The target is a Zona occludens toxin N-terminal domain-containing protein from Eubacteriaceae.

Target sequence, possibly one domain of the protein: MISLICGENGTGKTKKIIEFANNALKTSKGQIVFIDIRGNSFSNLNREIRFINVKEFSVKGREKFLGFIKGLVAENYDIDKIYVDNLLDITNSTIYDLELIFQDLKEIEDKYQVHFVFSINCNREYLRDFIEENIVSII

Starting nanobody, numbered sequentially along the chain like the target: QVQLVESGGGLVRTGGSLRLSCAASGSILSILATKWYRQAPGLQREWIATIQSDGSVNYASSVEGRFTGSRENEETVYLYLNNLEPEDTAVYYCEVVDLMDLSSYWGQGTQVTVSS

Backbone model:
């Protein structure tokens, strides 16, 4: 199941998702991948984590992101967990678009046994049930 | 080696109340969140509530106002089911999410049956 870390800008979401990624190394059964678009997470990640700045590949928007993820997991079956900071920014989406994105990603999770962890900017007042059911932390 | 035990289920009449509990045992975990689900016969599992480590609770719209979640301590949470209706008949499950790596652990479920 997709795990969401939700909070408003400036609440420490990036620090939290980095912390989760670093902690997962101790128990992971495979490789851990961390994806962002801003590139500022690298210095705080353990070097055993595969860091990808998708800006270097011009990956922005939902279709490019989904294609990138499919290519990544198809090439490397050893991936256990994929952390993505600022998912809505990378996919150029609003919170209302997430249902479609999650449909595709849940299929990938099931097929490749990968766990997705995302940070999103969110307003708690307007969250839908499917988003709330995936939330594991509100910052 | 983490085990989750749900309890408190049973048979109640429409309008009745129950208190479910979810207790983690075995290894000591740092728990990020405990989540409640239910599954009625022939239906897909439905998310009901998430109780975070700080005790804050988010509810599914289908149960908001009738169900109340609370955290007693790091290992134990409750779900208070009020104003029960026959449509609430299901097996109720808890899931614990580990703080360190977000791994999930599931209980075996407790049956809730609401009669007319």
């Amino acid at each position: 199941m997709i795990s969401l870390i939700c909070g408003e800008n400036g609440t420490g979401k990036t620090k939290k998702i980095i912390e989760f990624a670093n902690n997962a190394l101790k128990t992971s059964k495979g490789q851990i991948v961390f994806i962002d678009i801003r590139g500022n997470s690298f210095s705080n990640l353990n070097r055993e984590i595969r860091f990808i700045n998708v800006k270097e590949f011009s990956v922005k928007g939902r279709e490019k992101f989904l294609g990138f993820i499919k290519g990544l997991v198809a090439e490397n079956y050893d991936i256990d967990k994929i952390y993505v900071d600022n998912l809505l920014d990378i996919t150029n989406s609003t919170i209302y678009d997430l249902e479609l994105i999650f449909q595709d990603l849940k299929e990938i999770e099931d097929k490749y046994q990968v766990h997705f962890v995302f940070s999103i900017n969110c307003n708690r007042e307007y969250l839908r049930d499917f988003i709330e059911e995936n939330i594991v932390s509100i910052i | 080696q983490v085990q989750l035990v749900e309890s408190g289920g049973g048979l109640v009449r429409t309008g009745g109340s129950l208190r479910l509990s979810c207790a983690a045992s075995g290894s000591i975990l740092s728990i990020l969140a405990t989540k409640w689900y239910r599954q009625a016969p022939g239906l897909q599992r439905e998310w009901i509530a998430t109780i975070q480590s700080d005790g804050s609770v988010n509810y599914a719209s289908s149960v908001e106002g009738r169900f109340t979640g609370s955290r007693e301590n790091e290992e134990t949470v409750y779900l208070y089911l009020n104003n029960l209706e026959p449509e609430d008949t299901a097996v109720y499950y808890c899931e614990v999410v580990d703080l360190m790596d977000l791994s999930s652990y599931w209980g075996q479920g407790t049956q809730v049956t609401v009669s007319s």

Every structure and binding outcome here comes from computational prediction, and none has been measured.

## Step 1

The first mutations to the nanobody are Leu32Lys + Ser103Asp. In CDR1, Leu32 rests against the target's Phe20 and Val136, while Ser103 in CDR3 only grazes target Lys81.

Predicted binding is sharply reduced, and the variant has no reliable placement on the target. A charged lysine probably suits that greasy patch poorly, though the aspartate could also contribute.

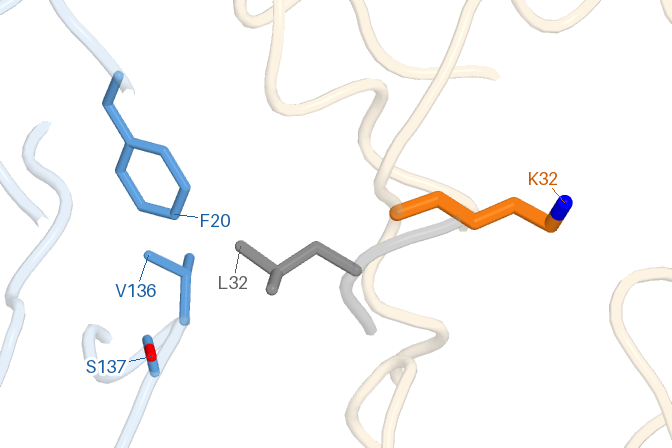
Leu32Lys beside target Phe20, Val136 and Ser137, with the old side chain gray, the new one orange and target residues blue. Throughout, dashed lines are the polar contacts of just the one model drawn; the text follows the consensus of the predictions, so the two can differ.

## Step 2

Leu32Ile + Asp101Ser goes onto the unchanged parent sequence. Asp101, in CDR3, lies against target Ala24 and Thr27, hydrogen bonds to Thr27, and bonds through its backbone to target Lys81.

The pair underperforms badly in silico, with no dependable pose. Isoleucine keeps leucine's hydrophobicity but branches closer to the backbone, which may spoil the fit against Phe20 and Val136. The serine's share cannot be separated.

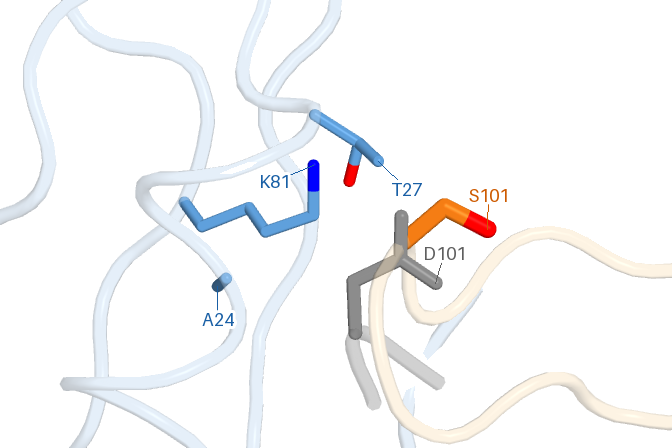
Asp101Ser with target Ala24, Thr27 and Lys81.

## Step 3

Next is Ala33Phe + Lys35Leu + Val97Ile. Ala33 brushes target Val136, Val97 packs against it, and Lys35 hydrogen bonds to the backbone of target Glu133.

This variant comes out far behind in the prediction and cannot be placed with confidence. Leucine cannot donate lysine's hydrogen bond, and two larger side chains may crowd Val136.

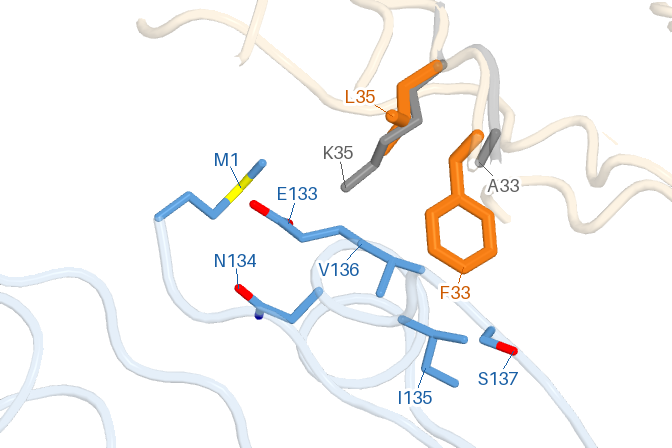
Lys35Leu and Ala33Phe laid onto the parent's pose, near target Glu133, Ile135 and Val136.

## Step 4

Lys35Thr + Gln52Asn shortens two residues that bond to the target's backbone: Lys35 at Glu133, and CDR2's Gln52 at Ile138.

The change is predicted to diminish binding greatly, and the docking becomes uncertain. Both replacements can form hydrogen bonds, but they may lack the reach to make these ones.

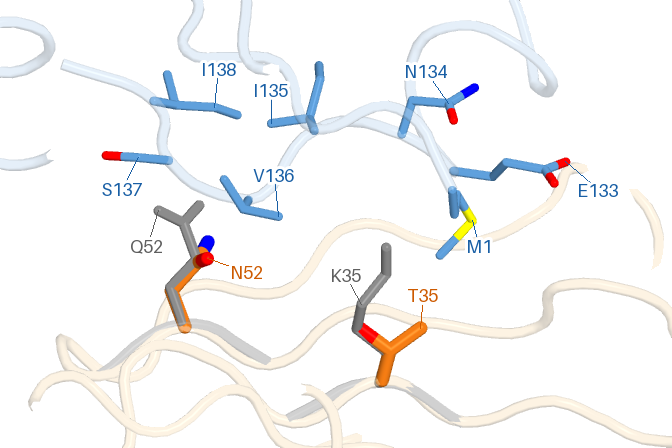
Lys35Thr and Gln52Asn laid onto the parent's pose, near target Glu133, Val136 and Ile138.

## Step 5

In Leu32Ile + Tyr59Lys + Leu102Arg, the isoleucine returns with different partners. Tyr59 skims target Asp129 and Glu132, while CDR3's Leu102 nestles against target Phe20, Val117 and Val136.

Modelled binding drops steeply, leaving no trustworthy pose. Putting arginine's charge into a hydrophobic cluster is a plausible cause, though the mutations are not tested separately.

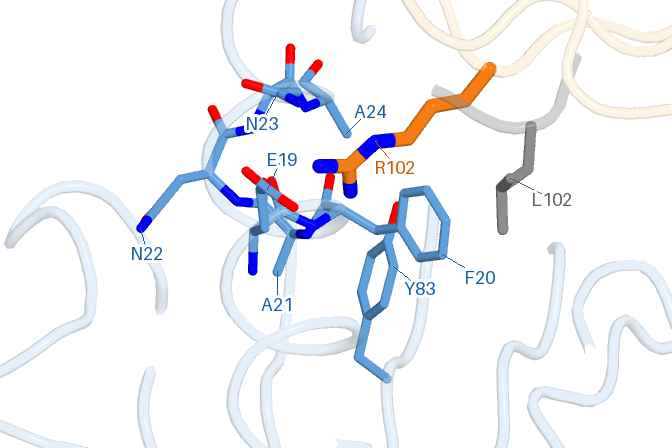
Leu102Arg laid onto the parent's pose, near target Phe20, Asn23, Ala24 and Tyr83.

## Step 6

Gln52Ser + Met100Asn replaces the glutamine bonded to target Ile138 and the CDR3 methionine that leans on target Asn23.

The variant underperforms in silico and has no well-defined position. Both new residues are shorter and polar, so each probably covers less of the target.

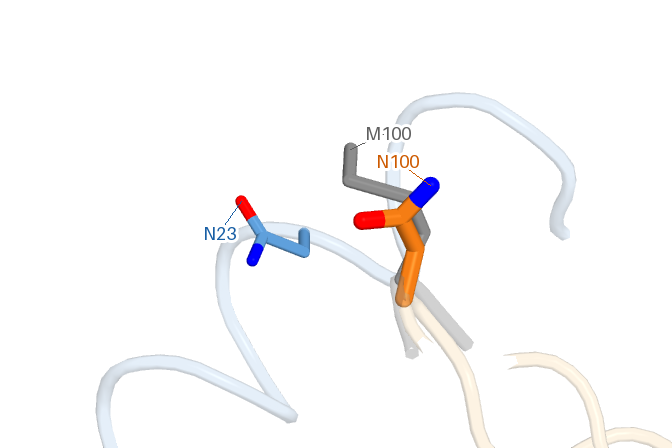
Met100Asn next to target Asn23.

## Step 7

Leu32Ile + Leu102Val alters both leucines that meet target Phe20 and Val136, without adding charge or polarity.

Predicted binding is reduced, again without a credible pose. Hydrophobicity alone seems insufficient here: valine is shorter than leucine, and both replacements branch near the backbone.

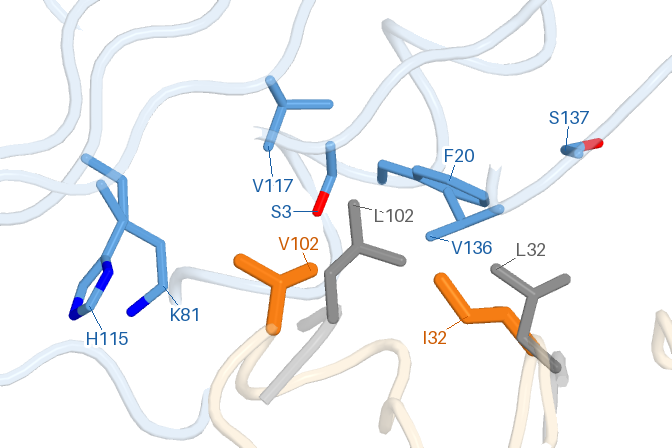
Leu102Val and Leu32Ile around target Phe20, Val117 and Val136.

## Step 8

Val97Leu + Asp101Arg + Ser103Asp reworks CDR3. Val97 contacts target Val136, Asp101 engages target Ala24, Thr27 and Lys81, and Ser103 sits at the edge of that lysine.

The prediction puts this set far behind, with its placement unresolved. A long, positive arginine may fit poorly near Lys81, and leucine may crowd Val136. The parent sequence is still the starting one.

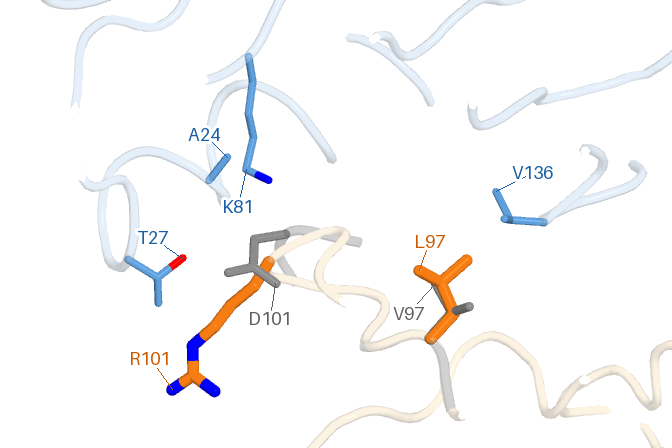
Asp101Arg and Val97Leu laid onto the parent's pose, with target Ala24, Thr27, Lys81 and Val136.

## Step 9

Leu32Tyr + Glu95Asp puts a ring where leucine meets target Phe20 and Val136, and shortens Glu95, which has only slight contact with target Met1.

A large loss of binding is predicted, and no convincing complex emerges. Tyrosine may be too bulky. Every Leu32 replacement so far has fared poorly, although always alongside other mutations.

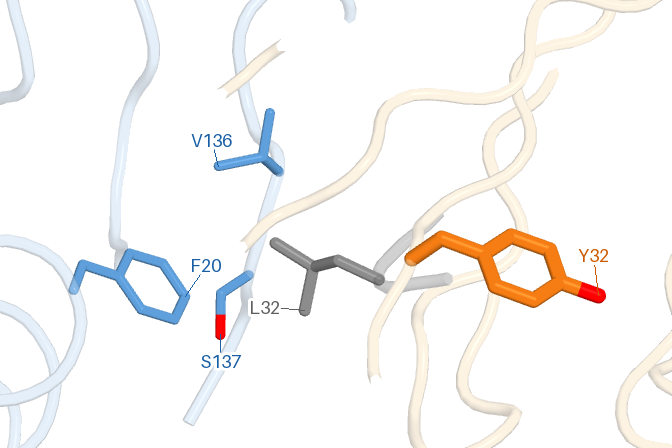
Leu32Tyr facing target Phe20, Val136 and Ser137.

## Step 10

Gln52Leu + Asn58Leu changes two CDR2 amides. Gln52 holds its hydrogen bond to the backbone of target Ile138, while Asn58 lightly touches target Arg124, Glu132 and Ile138.

Predicted binding is greatly improved, and this becomes the parent sequence. Leu52 packs against target Val136 and Ile138, and Leu58 against target Ile135 and Ile138. Elsewhere, the nanobody's Leu99 picks up target Phe20, and Asp101 loses its backbone bond to target Lys81.

This target loop is rich in hydrophobic side chains, and covering them probably outweighs the lost hydrogen bonds. The gain belongs to the pair.

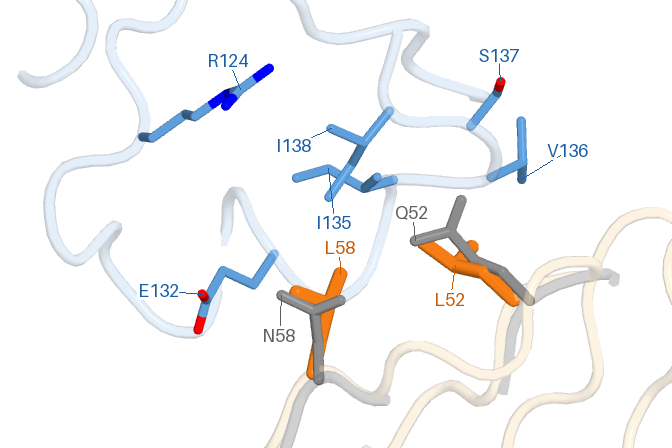
Asn58Leu and Gln52Leu along target Ile135, Val136 and Ile138.

## Step 11

Ala33Phe + Leu52Ile is built on the new parent sequence, where Ala33 is just within reach of target Val136 and Leu52 covers Val136 and Ile138.

It underperforms heavily in silico, and the pose is no longer reliable. Phenylalanine may be too large, as suspected in step 3, or isoleucine may have the wrong shape for this loop.

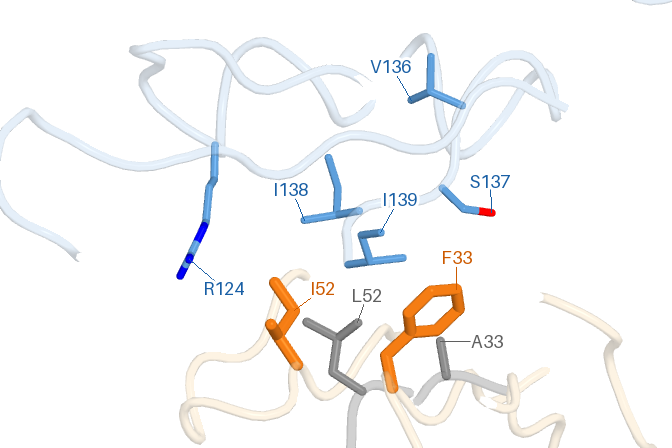
Leu52Ile and Ala33Phe near target Val136, Ser137 and Ile138.

## Step 12

Ala33Ser + Leu52Glu makes the same two residues beside target Val136 polar, with a negative charge at position 52.

Predicted binding is strongly reduced, and the nanobody shifts. Glu52 forms a salt bridge with target Arg124, and Ser33 grazes target Ile138 and Ile139. Lys35 trades its bond to target Glu133 for one to Ser137, Leu32 gains target Ile139, and framework Trp47 leaves target Asp129 and Glu133 for Arg128. The new contacts apparently cannot make up for the lost leucine packing and the displaced interface.

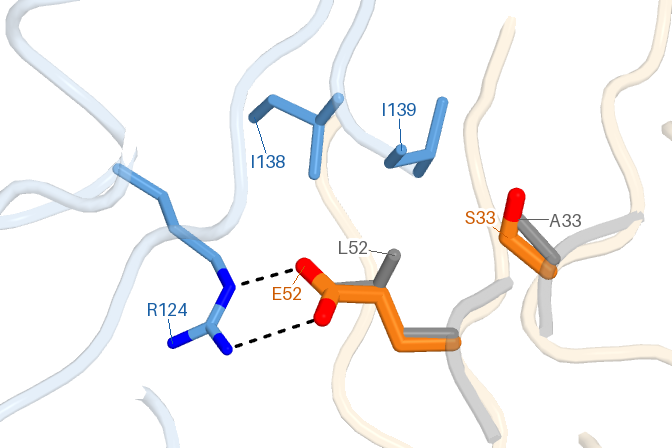
Leu52Glu and Ala33Ser with target Arg124, Ile138 and Ile139, the old binder laid onto the new pose.

## Step 13

The mutations are Tyr59Arg + Asp98Glu. Tyr59 is on the fringe of target Asp129 and Glu132, and Asp98 has no lasting target contact.

This pair comes out ahead in the prediction and joins the parent sequence. Arg59 still only skims those acidic residues, and Glu98 makes no consistent contact. Asp101 regains its backbone bond to target Lys81, while Leu99 loses target Phe20.

The contacts do not really explain the gain. Longer-range attraction to the acidic helix is possible, although lysine at position 59 did not rescue the step 5 variant.

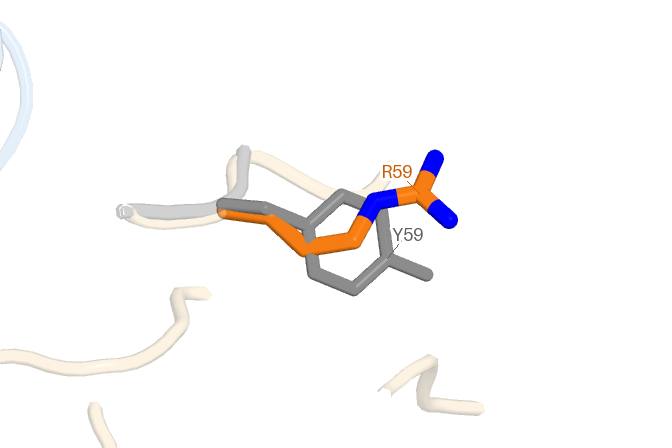
Tyr59Arg, with no target residue close enough to be drawn.

## Step 14

Leu52Ser + Arg59Tyr + Met100Gln removes the leucine on target Val136 and Ile138, restores tyrosine near target Asp129 and Glu132, and swaps the methionine on target Asn23.

The combination is predicted to diminish binding severely, and its docking is indeterminate. Losing the leucine's hydrophobic cover is a likely contributor, though either other mutation may add to it.

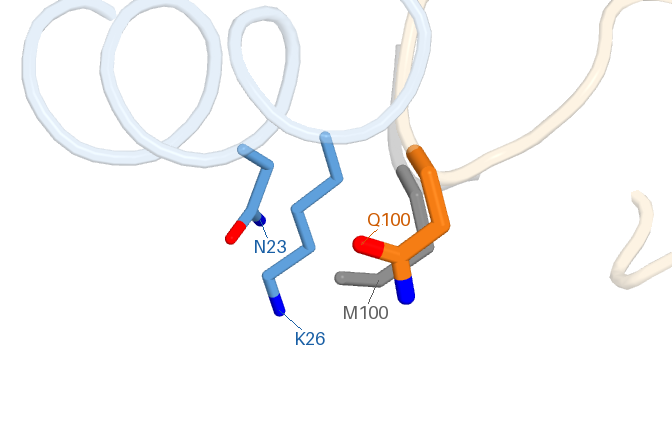
Met100Gln near target Asn23 and Lys26.

## Step 15

Now comes Ser53Asp + Met100Tyr + Asp101Ser. Ser53 has no persistent target contact, and Met100 rests on target Asn23. Asp101 touches target Ala24, hydrogen bonds to Thr27 and keeps its backbone bond to Lys81.

The variant outperforms the parent sequence in silico and replaces it. Tyr100 spreads over target Glu19, Phe20 and Asn23 and hydrogen bonds to Glu19. Ser101 sits against Thr27 and retains the backbone bond, while Asp53 makes no regular contact. Ala33 and Val97 lose packing with target Val136, as does Leu102 with target Val117.

Tyrosine plausibly helps by covering more of the helix, though no variant isolates it. Asp101Ser also appeared in step 2, which casts more suspicion on Leu32Ile there.

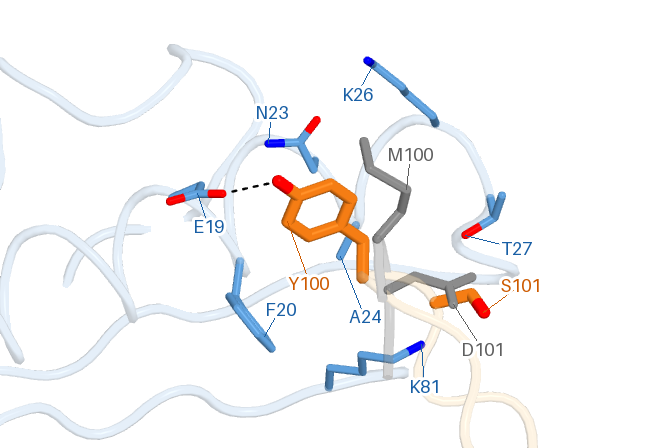
Met100Tyr and Asp101Ser with target Glu19, Phe20, Asn23, Thr27 and Lys81.

## What the predictions favor

The best design carries the mutations from steps 10, 13 and 15. It is confidently placed and comes out far ahead of the starting nanobody in the prediction.

Final sequence: QVQLVESGGGLVRTGGSLRLSCAASGSILSILATKWYRQAPGLQREWIATILDDGSVLRASSVEGRFTGSRENEETVYLYLNNLEPEDTAVYYCEVVELYSLSSYWGQGTQVTVSS

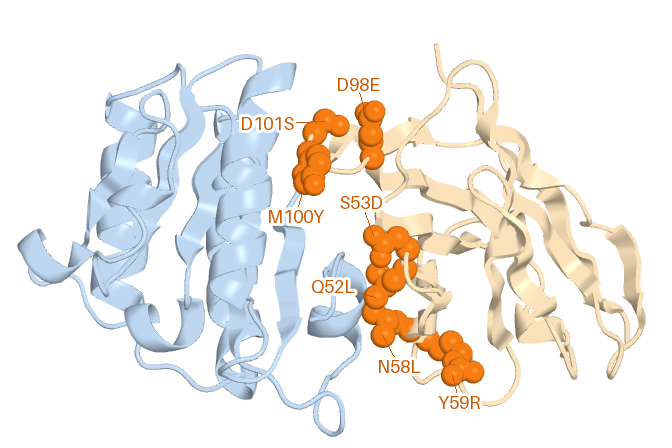
The final complex, with the target pale blue, the binder pale orange and side chains that differ from the start as orange spheres.

The predictions favor well-shaped hydrophobic cover on two target regions. The Ile135, Val136 and Ile138 loop takes the nanobody's Leu52 and Leu58. Target Phe20 is surrounded by Leu32, Leu99, Leu102 and Tyr100, with Leu32 also reaching Val136.

Polar contacts complete the modelled interface. Tyr100 bonds to target Glu19, Lys35 to the backbone of target Glu133, and the backbone of a small Ser101 to target Lys81. Framework Trp47 lies on the acidic helix bearing Asp129, Glu132 and Glu133, and Ser61 bonds to Asp129, though neither nanobody residue is ever varied.

Since mutations always come in groups, the warnings are inferences. The predictions argue against charge or branching near the backbone at nanobody positions 32, 52 and 102, a bulky ring at 32 or 33, shorter residues at 35, amides at 100 and arginine at 101.